Mutating a minibinder against a DUF6301 family protein

The target is a DUF6301 family protein from Actinomycetes.

Target sequence: MAEFRIVTEDELRPVLGTLNSMDWPVPFDMVPELFQQLGWEKQRRKGGKTSFPISFPIVSVGDLQGELSRVEFRVSDTLPGASVENEGVVERAFPEAVRVVSSCLGVEPTDTPWVDPGVQWNLDGGRQINLIQGEKTIELLYWSKRLADIERYERSRGVDPAHDLDDRE

Starting minibinder: DDEDIALAMIDRIDHLAYKEIEDDEEDDDDDEDYKKKFKENGKRYYQIYLKKLLNYFKDEDDETVEKAKKFFRREFNKFLKQ

Predicted complex (target, then binder):
Amino acid sequence: MAEFRIVTEDELRPVLGTLNSMDWPVPFDMVPELFQQLGWEKQRRKGGKTSFPISFPIVSVGDLQGELSRVEFRVSDTLPGASVENEGVVERAFPEAVRVVSSCLGVEPTDTPWVDPGVQWNLDGGRQINLIQGEKTIELLYWSKRLADIERYERSRGVDPAHDLDDRE
Amino acid sequence: DDEDIALAMIDRIDHLAYKEIEDDEEDDDDDEDYKKKFKENGKRYYQIYLKKLLNYFKDEDDETVEKAKKFFRREFNKFLKQ
Repeated sequence: MAEFRIVTEDELRPVLGTLNSMDWPVPFDMVPELFQQLGWEKQRRKGGKTSFPISFPIVSVGDLQGELSRVEFRVSDTLPGASVENEGVVERAFPEAVRVVSSCLGVEPTDTPWVDPGVQWNLDGGRQINLIQGEKTIELLYWSKRLADIERYERSRGVDPAHDLDDRE
Repeated sequence: DDEDIALAMIDRIDHLAYKEIEDDEEDDDDDEDYKKKFKENGKRYYQIYLKKLLNYFKDEDDETVEKAKKFFRREFNKFLKQ
């Protein structure tokens, strides 16, 4: 019960600091150097493992026409399955995850993700962070301006990328 | 613009194809099995997102729809080559 771990400020701050300091747009070919700088293990072209001391420290990255579009990683332990009980554990832990991320960024979230439960920061320069309250884990999604702008455009047009596109019409 | 919508869908195919393997995956050391699963997942999501793309363009003329389909297939072919 008390063992559902969320990454600490000291663990997360260097990661967000590095991402915030990069010269965006970042070429996707820089991902190996990014992983090396963060102490992350690159296992596939699209991802690998973070150094966070959590049960399933997956990170994934996105390649949008040669540009790094997303860096997405878990910021908590991962429960063994989706259930009402496990969703409750994640839900109760989510406010602490928000506090940790807010502290690292120095600002509070101002918005919510379009698709999933959670909170969103819109960074200076147009990049976006989503913190997702998942069914069995909490995940941080760090998006380039280009990806964020595309999703802002979709949102303005009423197109839901994760749901049936014709529900709005 | 309309190409941005198609690119977003390709990005989601690529992302979901990868994450489905990693989300609940036990250790799988065989890179050939991973690549096969990734491509199979991508092809399945391609069919889903092709339907969503065509629904998005449902009120456009045939020329516009065919250009969108061709662009979408071309970008998906890049996914198949990675």

Every structure here is a prediction, and every verdict on binding is computed from the modelled interface rather than measured.

Step 1. L7Y and E25A both fall in the binder's first helix, where Leu7 rests against the target's Leu64 and Gln65, and Glu25 only grazes its Phe56. Predicted affinity falls sharply, so the starting design remains the incumbent. The variant cannot be placed reliably on the target. Tyrosine may be too bulky for the leucine's spot, though the loss of Glu25 could also matter.

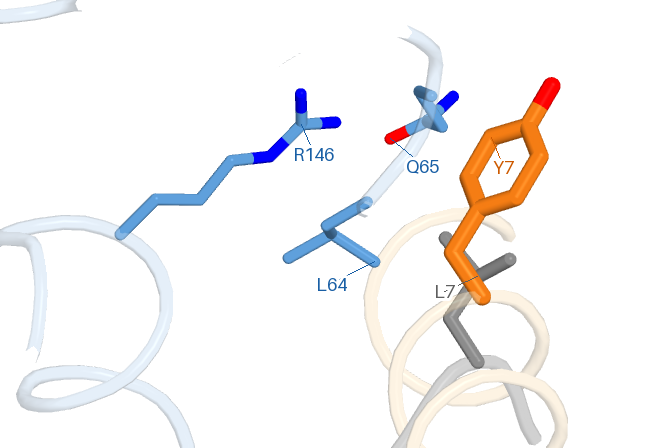
L7Y beside the target's Leu64, Gln65 and Arg146, with the old side chain gray, the new one orange and target residues blue. Here and below, any dashes link polar atoms that lie close in one sampled model; only those that persist from model to model count as bonds in the text.

Step 2. D14Q and K19E change charged residues in the same helix. Asp14 forms a salt bridge with the target's Lys46, and Lys19 with its Glu72 and Glu139. The pair is predicted to weaken binding greatly and is dropped. No trustworthy complex emerges, but electrostatics offers a likely reason: glutamine neutralizes the partner of Lys46, while Glu19 would face acids.

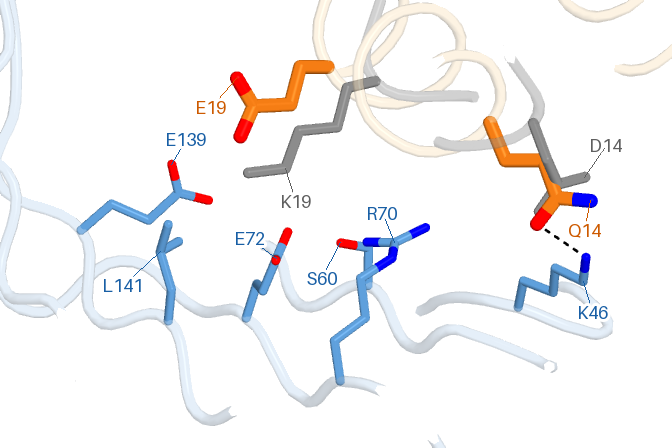
K19E and D14Q near the target's Lys46, Arg70, Glu72 and Glu139.

Step 3. A8Q replaces an alanine that brushes the target's Ile150 and Glu154, and Y18P a tyrosine lying against its Lys46 and Ser60. This variant ranks far worse than the incumbent, and its placement is uncertain. Proline is the natural suspect, since it removes the aromatic ring and lacks the backbone NH needed in mid-helix.

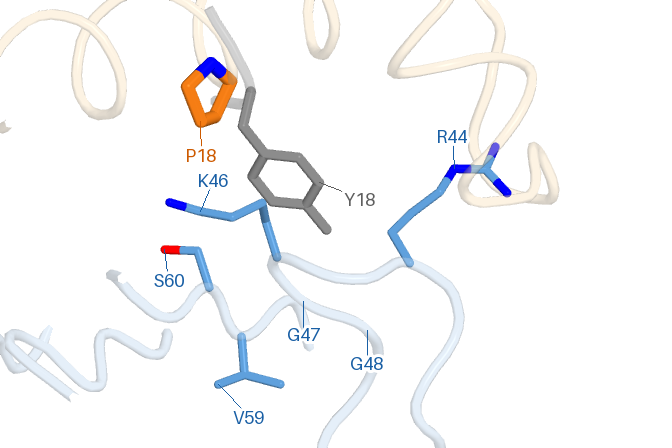
Y18P, with the variant laid onto the earlier design's pose, near the target's Lys46, Gly47 and Ser60.

Step 4. A8H returns to the alanine beside the target's Ile150 and Glu154. It comes with H15Q, at a histidine that leans on the target's Arg70 and hydrogen-bonds to its Glu72. Together they are predicted to be very damaging, and neither is kept. With no dependable pose, I can only suggest that position 8 has little room, or that glutamine substitutes poorly for His15.

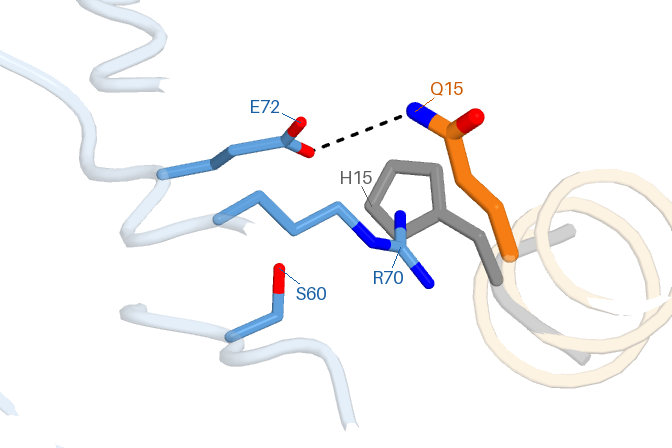
H15Q with the target's Ser60, Arg70 and Glu72.

Step 5. I5F and H15Y introduce large aromatic rings. Ile5 sits against Tyr153 and Glu154 on a target helix, and His15 meets Arg70 and Glu72 on a target strand. Predicted affinity again falls steeply, and the starting design stays. The model finds no convincing arrangement for the complex; either ring might crowd its site.

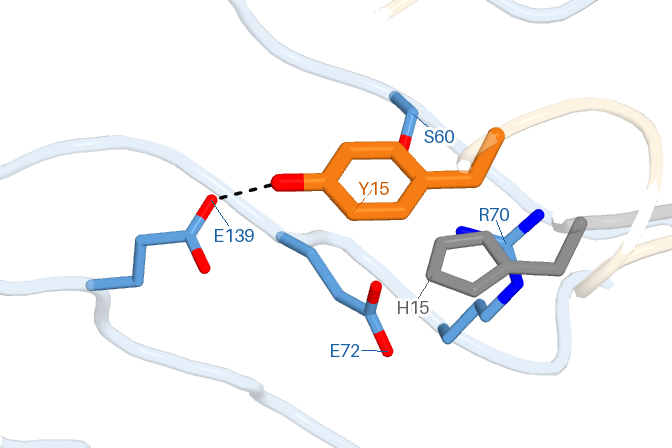
H15Y near the target's Arg70, Glu72 and Glu139.

Step 6. L7I swaps the leucine on the target's Leu64 and Gln65 for its isomer, and M9F replaces a methionine with no consistent target contact. The pair is predicted to be tolerated, but offers no clear gain and is not adopted. Ile7 keeps the leucine's partners, Phe9 just reaches the target's Glu154, and the binder's Ala8 settles against Ile150. An aliphatic side chain of similar size seems adequate at position 7.

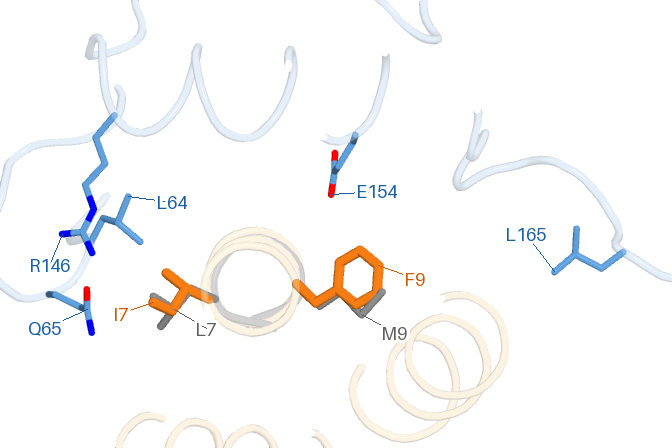
L7I and M9F with the target's Leu64, Gln65 and Glu154.

Step 7. D11Y changes the first-helix aspartate that pairs with the target's Arg70, and N55E a second-helix asparagine that skims its Leu165. The variant ranks far worse and is discarded. Its pose is too uncertain to read, but trading a compact acid for a bulky neutral ring would forfeit the salt bridge, a plausible cause.

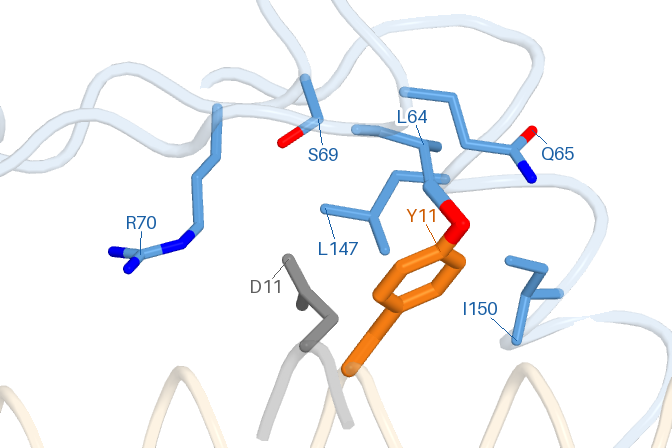
D11Y among the target's Leu64, Arg70, Leu147 and Ile150.

Step 8. H15R revisits the histidine against the target's Arg70 and Glu72, while D27E lengthens an acid with no lasting target contact. The combination is predicted to boost binding and becomes the incumbent. Arg15 lies along both target residues and forms a salt bridge with Glu72, which apparently outweighs the nearby positive charge of Arg70. The binder's Asp14 now also pairs with Arg70, and its Ile5 reaches Val159. Glu27 still makes no steady contact, so Arg15 is the likelier contributor, though it is not tested alone.

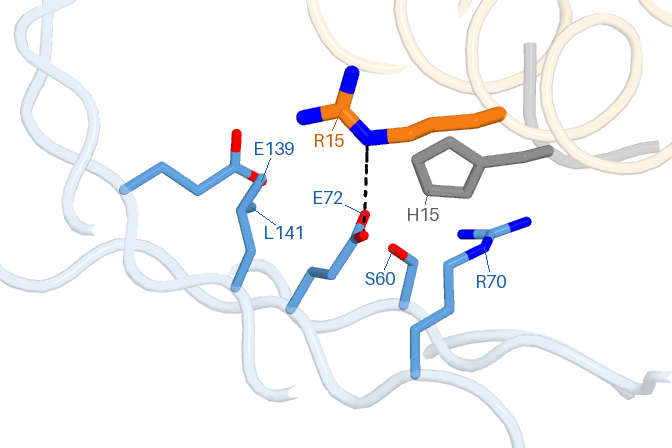
H15R with the target's Arg70, Glu72 and Glu139.

Step 9. D11N converts to an amide the aspartate that pairs with the target's Arg70 and lies against Leu147. E25M replaces a glutamate in light contact with the target's Gln43, Lys49 and Ile58. Predicted affinity falls a long way, and both are dropped. Asn11 keeps Leu147 but loses the salt bridge, and Met25 rests on the target's Arg44. The binder's Arg12 gains Trp114 as its Ile5 leaves Val159. Since asparagine nearly preserves the shape, the missing charge at 11 is a reasonable suspect.

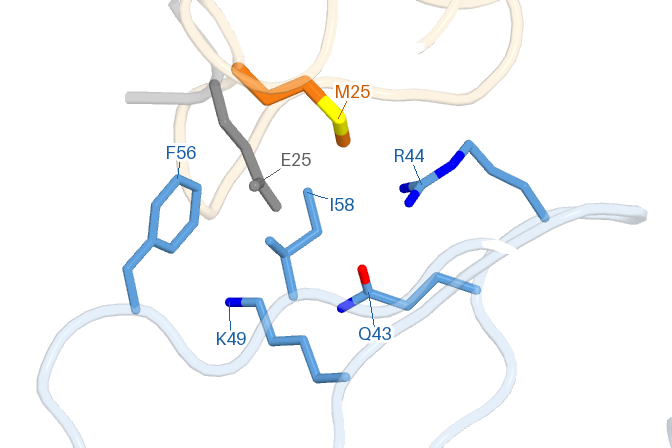
E25M near the target's Gln43, Arg44, Lys49 and Ile58.

Step 10. Y18Q replaces the tyrosine resting on the target's Ser60, and D23W the aspartate paired with its Arg74. The result ranks worse, leaving the incumbent in place. Gln18 makes only glancing contacts. Trp23 lies against the target's Lys136 and Thr137, with a backbone hydrogen bond to Lys136, while the binder's Ile5 and Ala8 loosen from Val159 and Glu154. The tryptophan's contacts probably cannot repay the lost ring packing and salt bridge.

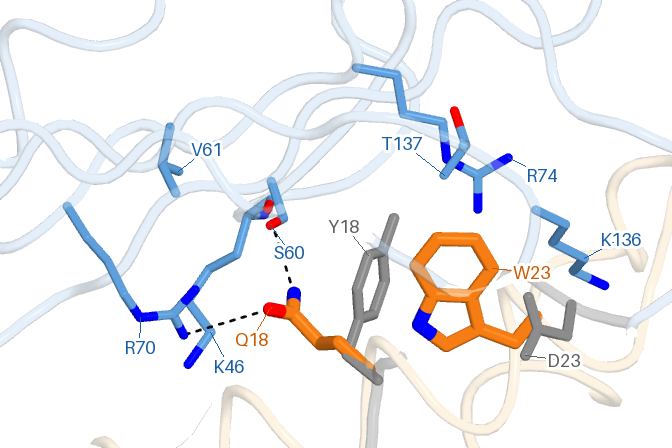
Y18Q and D23W with the target's Ser60, Arg74, Lys136 and Thr137.

Step 11. D1S alters the binder's N-terminal residue, at the fringe of the target's Tyr153, and Y49E a second-helix tyrosine lying against its His163. This is predicted to diminish binding and is not kept. Ser1 is as peripheral as before, whereas Glu49 hardly reaches His163. Other contacts are both gained and lost. Removing the ring may be the cost, particularly as the acid lands near a target loop carrying Asp160 and Asp164.

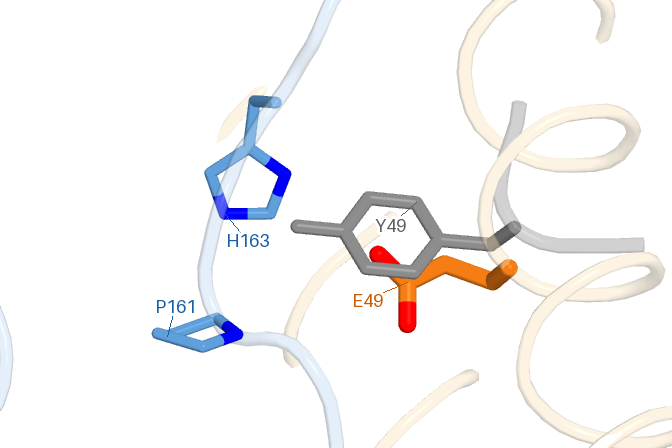
Y49E beside the target's Pro161 and His163.

Step 12. Y34F and F38Y remove one hydroxyl and add another in the second helix. Tyr34 lies against the target's Arg44, and Phe38 has no persistent target contact. Predicted affinity rises greatly, and this becomes the incumbent. Phe34 still covers Arg44, so the ring seems sufficient there, and Tyr38 makes a new hydrogen bond to the target's Lys46. That bond is an attractive explanation, although the mutations are not separated. The gain comes despite lost packing of the binder's Leu7 on Leu64 and Gln82 on Arg45.

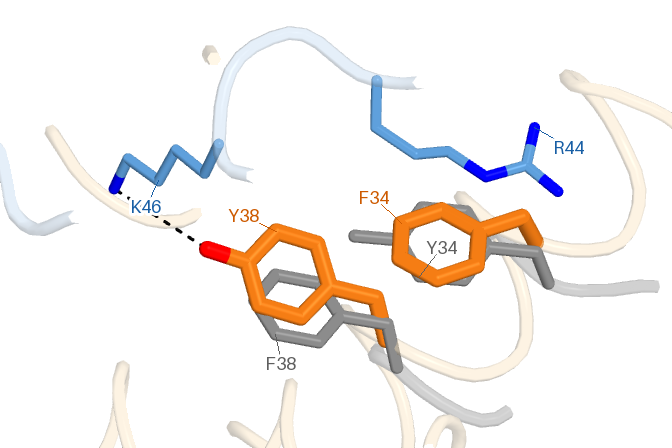
Y34F and F38Y with the target's Arg44 and Lys46.

Step 13. E25M returns, now with D29Q. In the incumbent, Glu25 lies against the target's Phe56, and Asp29, in the loop after the first helix, makes a backbone hydrogen bond to its Arg44. Predicted affinity is essentially unchanged, and the incumbent stays. Met25 only brushes Arg44, Gln29 loses steady contact, and the binder's Ile48 gains Leu165. Neither acid looks essential, which casts further suspicion on D11N in step 9.

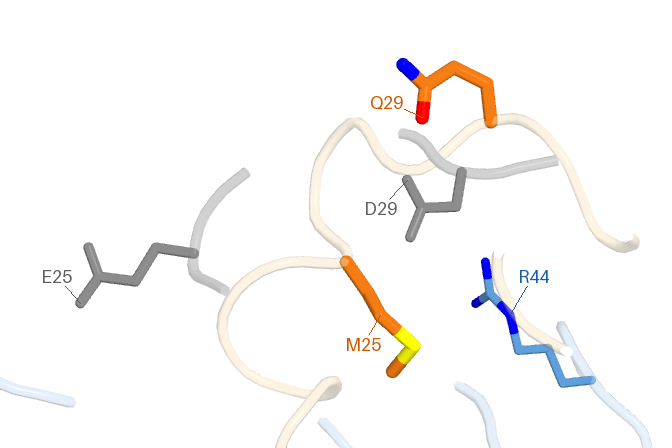
E25M and D29Q near the target's Arg44, with the old binder laid onto the new pose.

Step 14. L7A and I48V both trim hydrophobic side chains. Leu7 rests on the target's Gln65, and Ile48, in the second helix, is marginally in touch with its Asp167. The pair is predicted to weaken binding and is set aside. Ala7 still meets Gln65 and Val48 grazes Leu165. The binder's Asp4 gains a salt bridge to Arg146, but its Ile5 slips off Val159. Burying less hydrophobic surface may account for the decline.

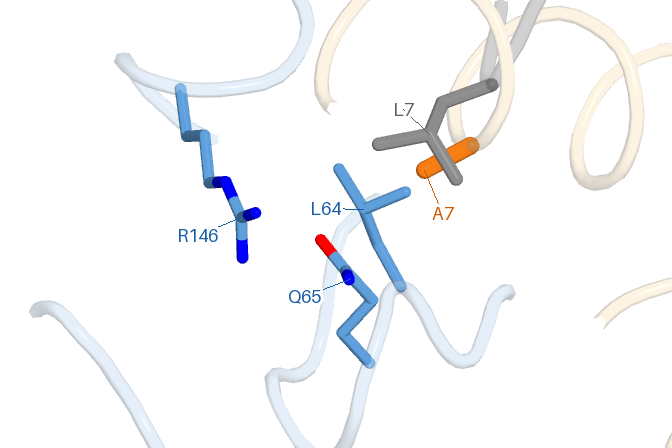
L7A with the target's Leu64, Gln65 and Arg146.

Step 15. R12Y replaces the arginine paired with the target's Glu154, and E25A shortens the glutamate on its Phe56. The variant ranks far worse, and neither mutation is retained. Tyr12 only skims the target's Trp143, Glu151, Glu154 and Pro161, and Ala25 its Arg44. The whole binder shifts, finding new hydrogen bonds to Arg44 while Asp4, Ile5 and Tyr18 lose packing. Arg12 may hold the helix in register, though alanine at 25 is never tested alone.

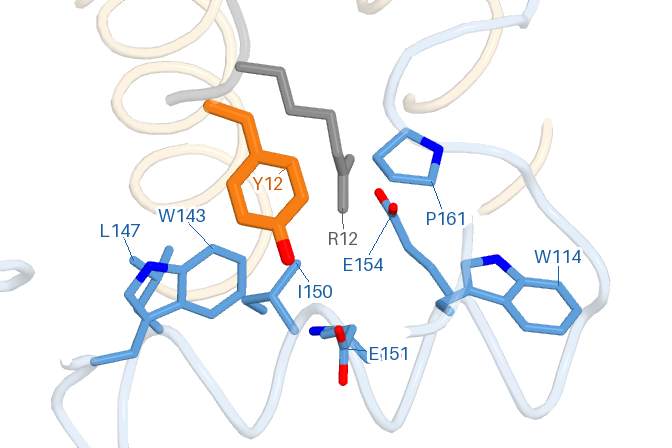
R12Y among the target's Trp143, Glu151, Glu154 and Pro161.

Step 16. D11E adds a methylene to the acid that meets the target's Arg70 and Leu147. E75L replaces a third-helix glutamate just within reach of its Gln65. These are predicted to be strongly damaging, so the incumbent stands. Glu11 keeps both partners and Leu75 has no steady contact, so the local contacts do not explain the size of the drop. Farther away, the binder's Lys52 loses its bonds to Asp160 and Ala162, and Ile5 leaves Val159; perhaps the longer acid nudges the binder out of place.

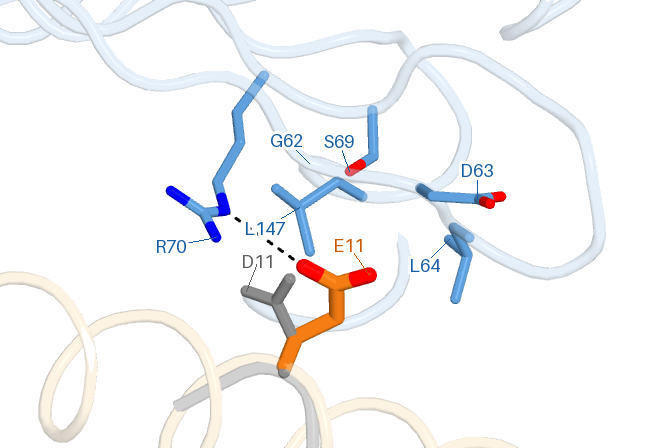
D11E with the target's Leu64, Arg70 and Leu147.

Step 17. M9Y changes a methionine at the edge of the target's Glu154 and Val159. Y18T changes a tyrosine that now lies against the target's Arg44, Lys46 and Ser60 and hydrogen-bonds to the backbone of Gly47. Predicted affinity falls heavily, and the pair is dropped. Tyr9 remains peripheral, Thr18 scarcely reaches Ser60, and the binder's Lys52 loses its salt bridge to Asp160. As an aromatic at 9 appeared tolerable in step 6, the loss of Tyr18 is the more probable cause.

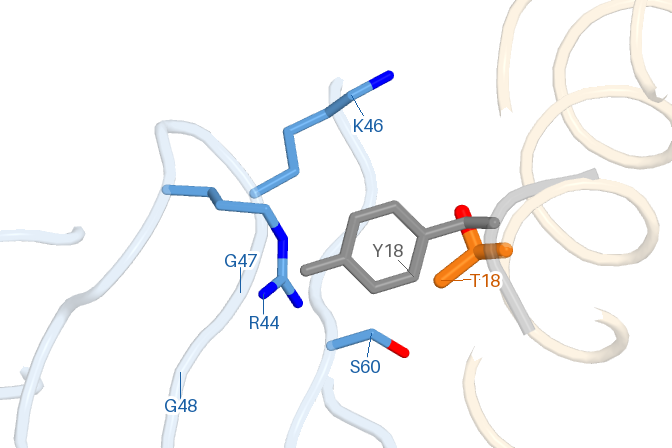
Y18T with the target's Arg44, Lys46, Gly47 and Ser60.

Step 18. A8G removes the methyl group resting on the target's Glu154. Y56F removes the hydroxyl from a second-helix tyrosine that lies against the target's Arg157 and Val159 and hydrogen-bonds to Arg157. The pair is predicted to strengthen binding and becomes the incumbent. Gly8 only lightly touches Ile150 and Glu154. Phe56 keeps the packing without the hydrogen bond, and the binder's Lys52 loses its bond to the Ala162 backbone. These contacts do not explain the gain, though glycine may let the helices sit closer, consistent with the poor showing of larger residues at 8.

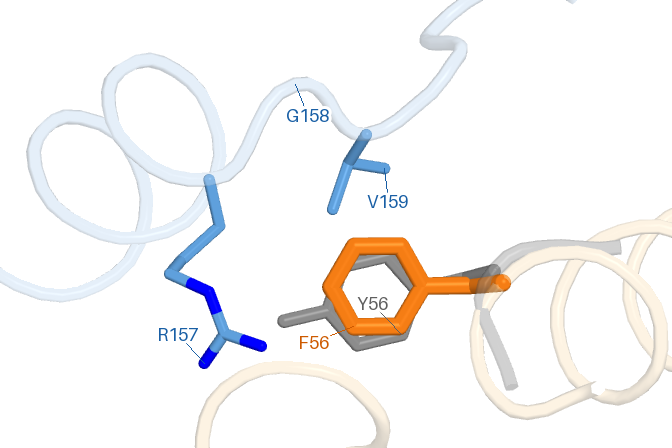
Y56F with the target's Arg157, Gly158 and Val159.

The best design is that of step 18, carrying A8G, H15R, D27E, Y34F, F38Y and Y56F. It ranks far better than the start, and its interface is predicted with confidence.

Final minibinder: DDEDIALGMIDRIDRLAYKEIEDDEEEDDDDEDFKKKYKENGKRYYQIYLKKLLNFFKDEDDETVEKAKKFFRREFNKFLKQ

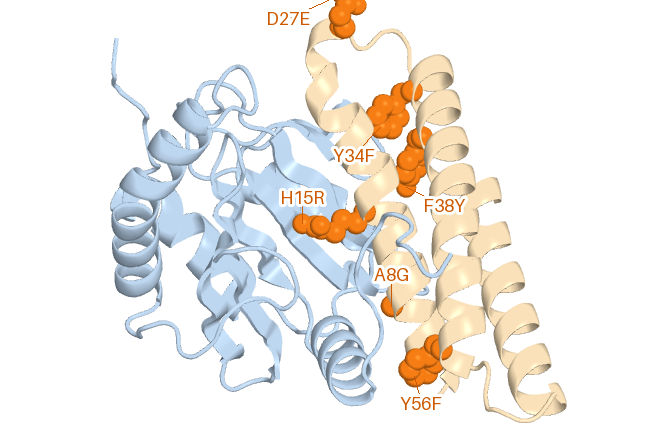
The final complex, with the target pale blue, the binder pale orange and side chains that differ from the start as orange spheres.

The predictions favor a first helix whose charges complement the target's. Binder Asp11 and Asp14 face Arg70, with Asp14 also reaching Lys46, and Asp23 faces Arg74. Binder Arg12 pairs with Glu154, Arg15 with Glu72, and Lys19 with Glu72 and Glu139. Around these, the models prefer medium aliphatic residues at 5 and 7, a very small residue at 8, and tyrosine at 18 against the target's Lys46, Gly47 and Ser60.

In the second helix, they favor aromatic rings: Phe34 on the target's Arg44, Tyr38 bonding to Lys46, Tyr49 by Ala162 and His163, and Phe56 on Arg157 and Val159. Binder Lys52 adds a salt bridge to Asp160, while positions 9, 25 and 29 look more forgiving.

The predictions argue against replacing Asp11, even with asparagine or glutamate, removing the positive charge at 12 or 19, shrinking Tyr18 or Tyr49, adding bulk at 5, 7 or 8, and putting proline in the first helix. Because the mutations come in pairs, each preference is an inference, best supported at positions 11 and 18, where every variant tried ranks worse.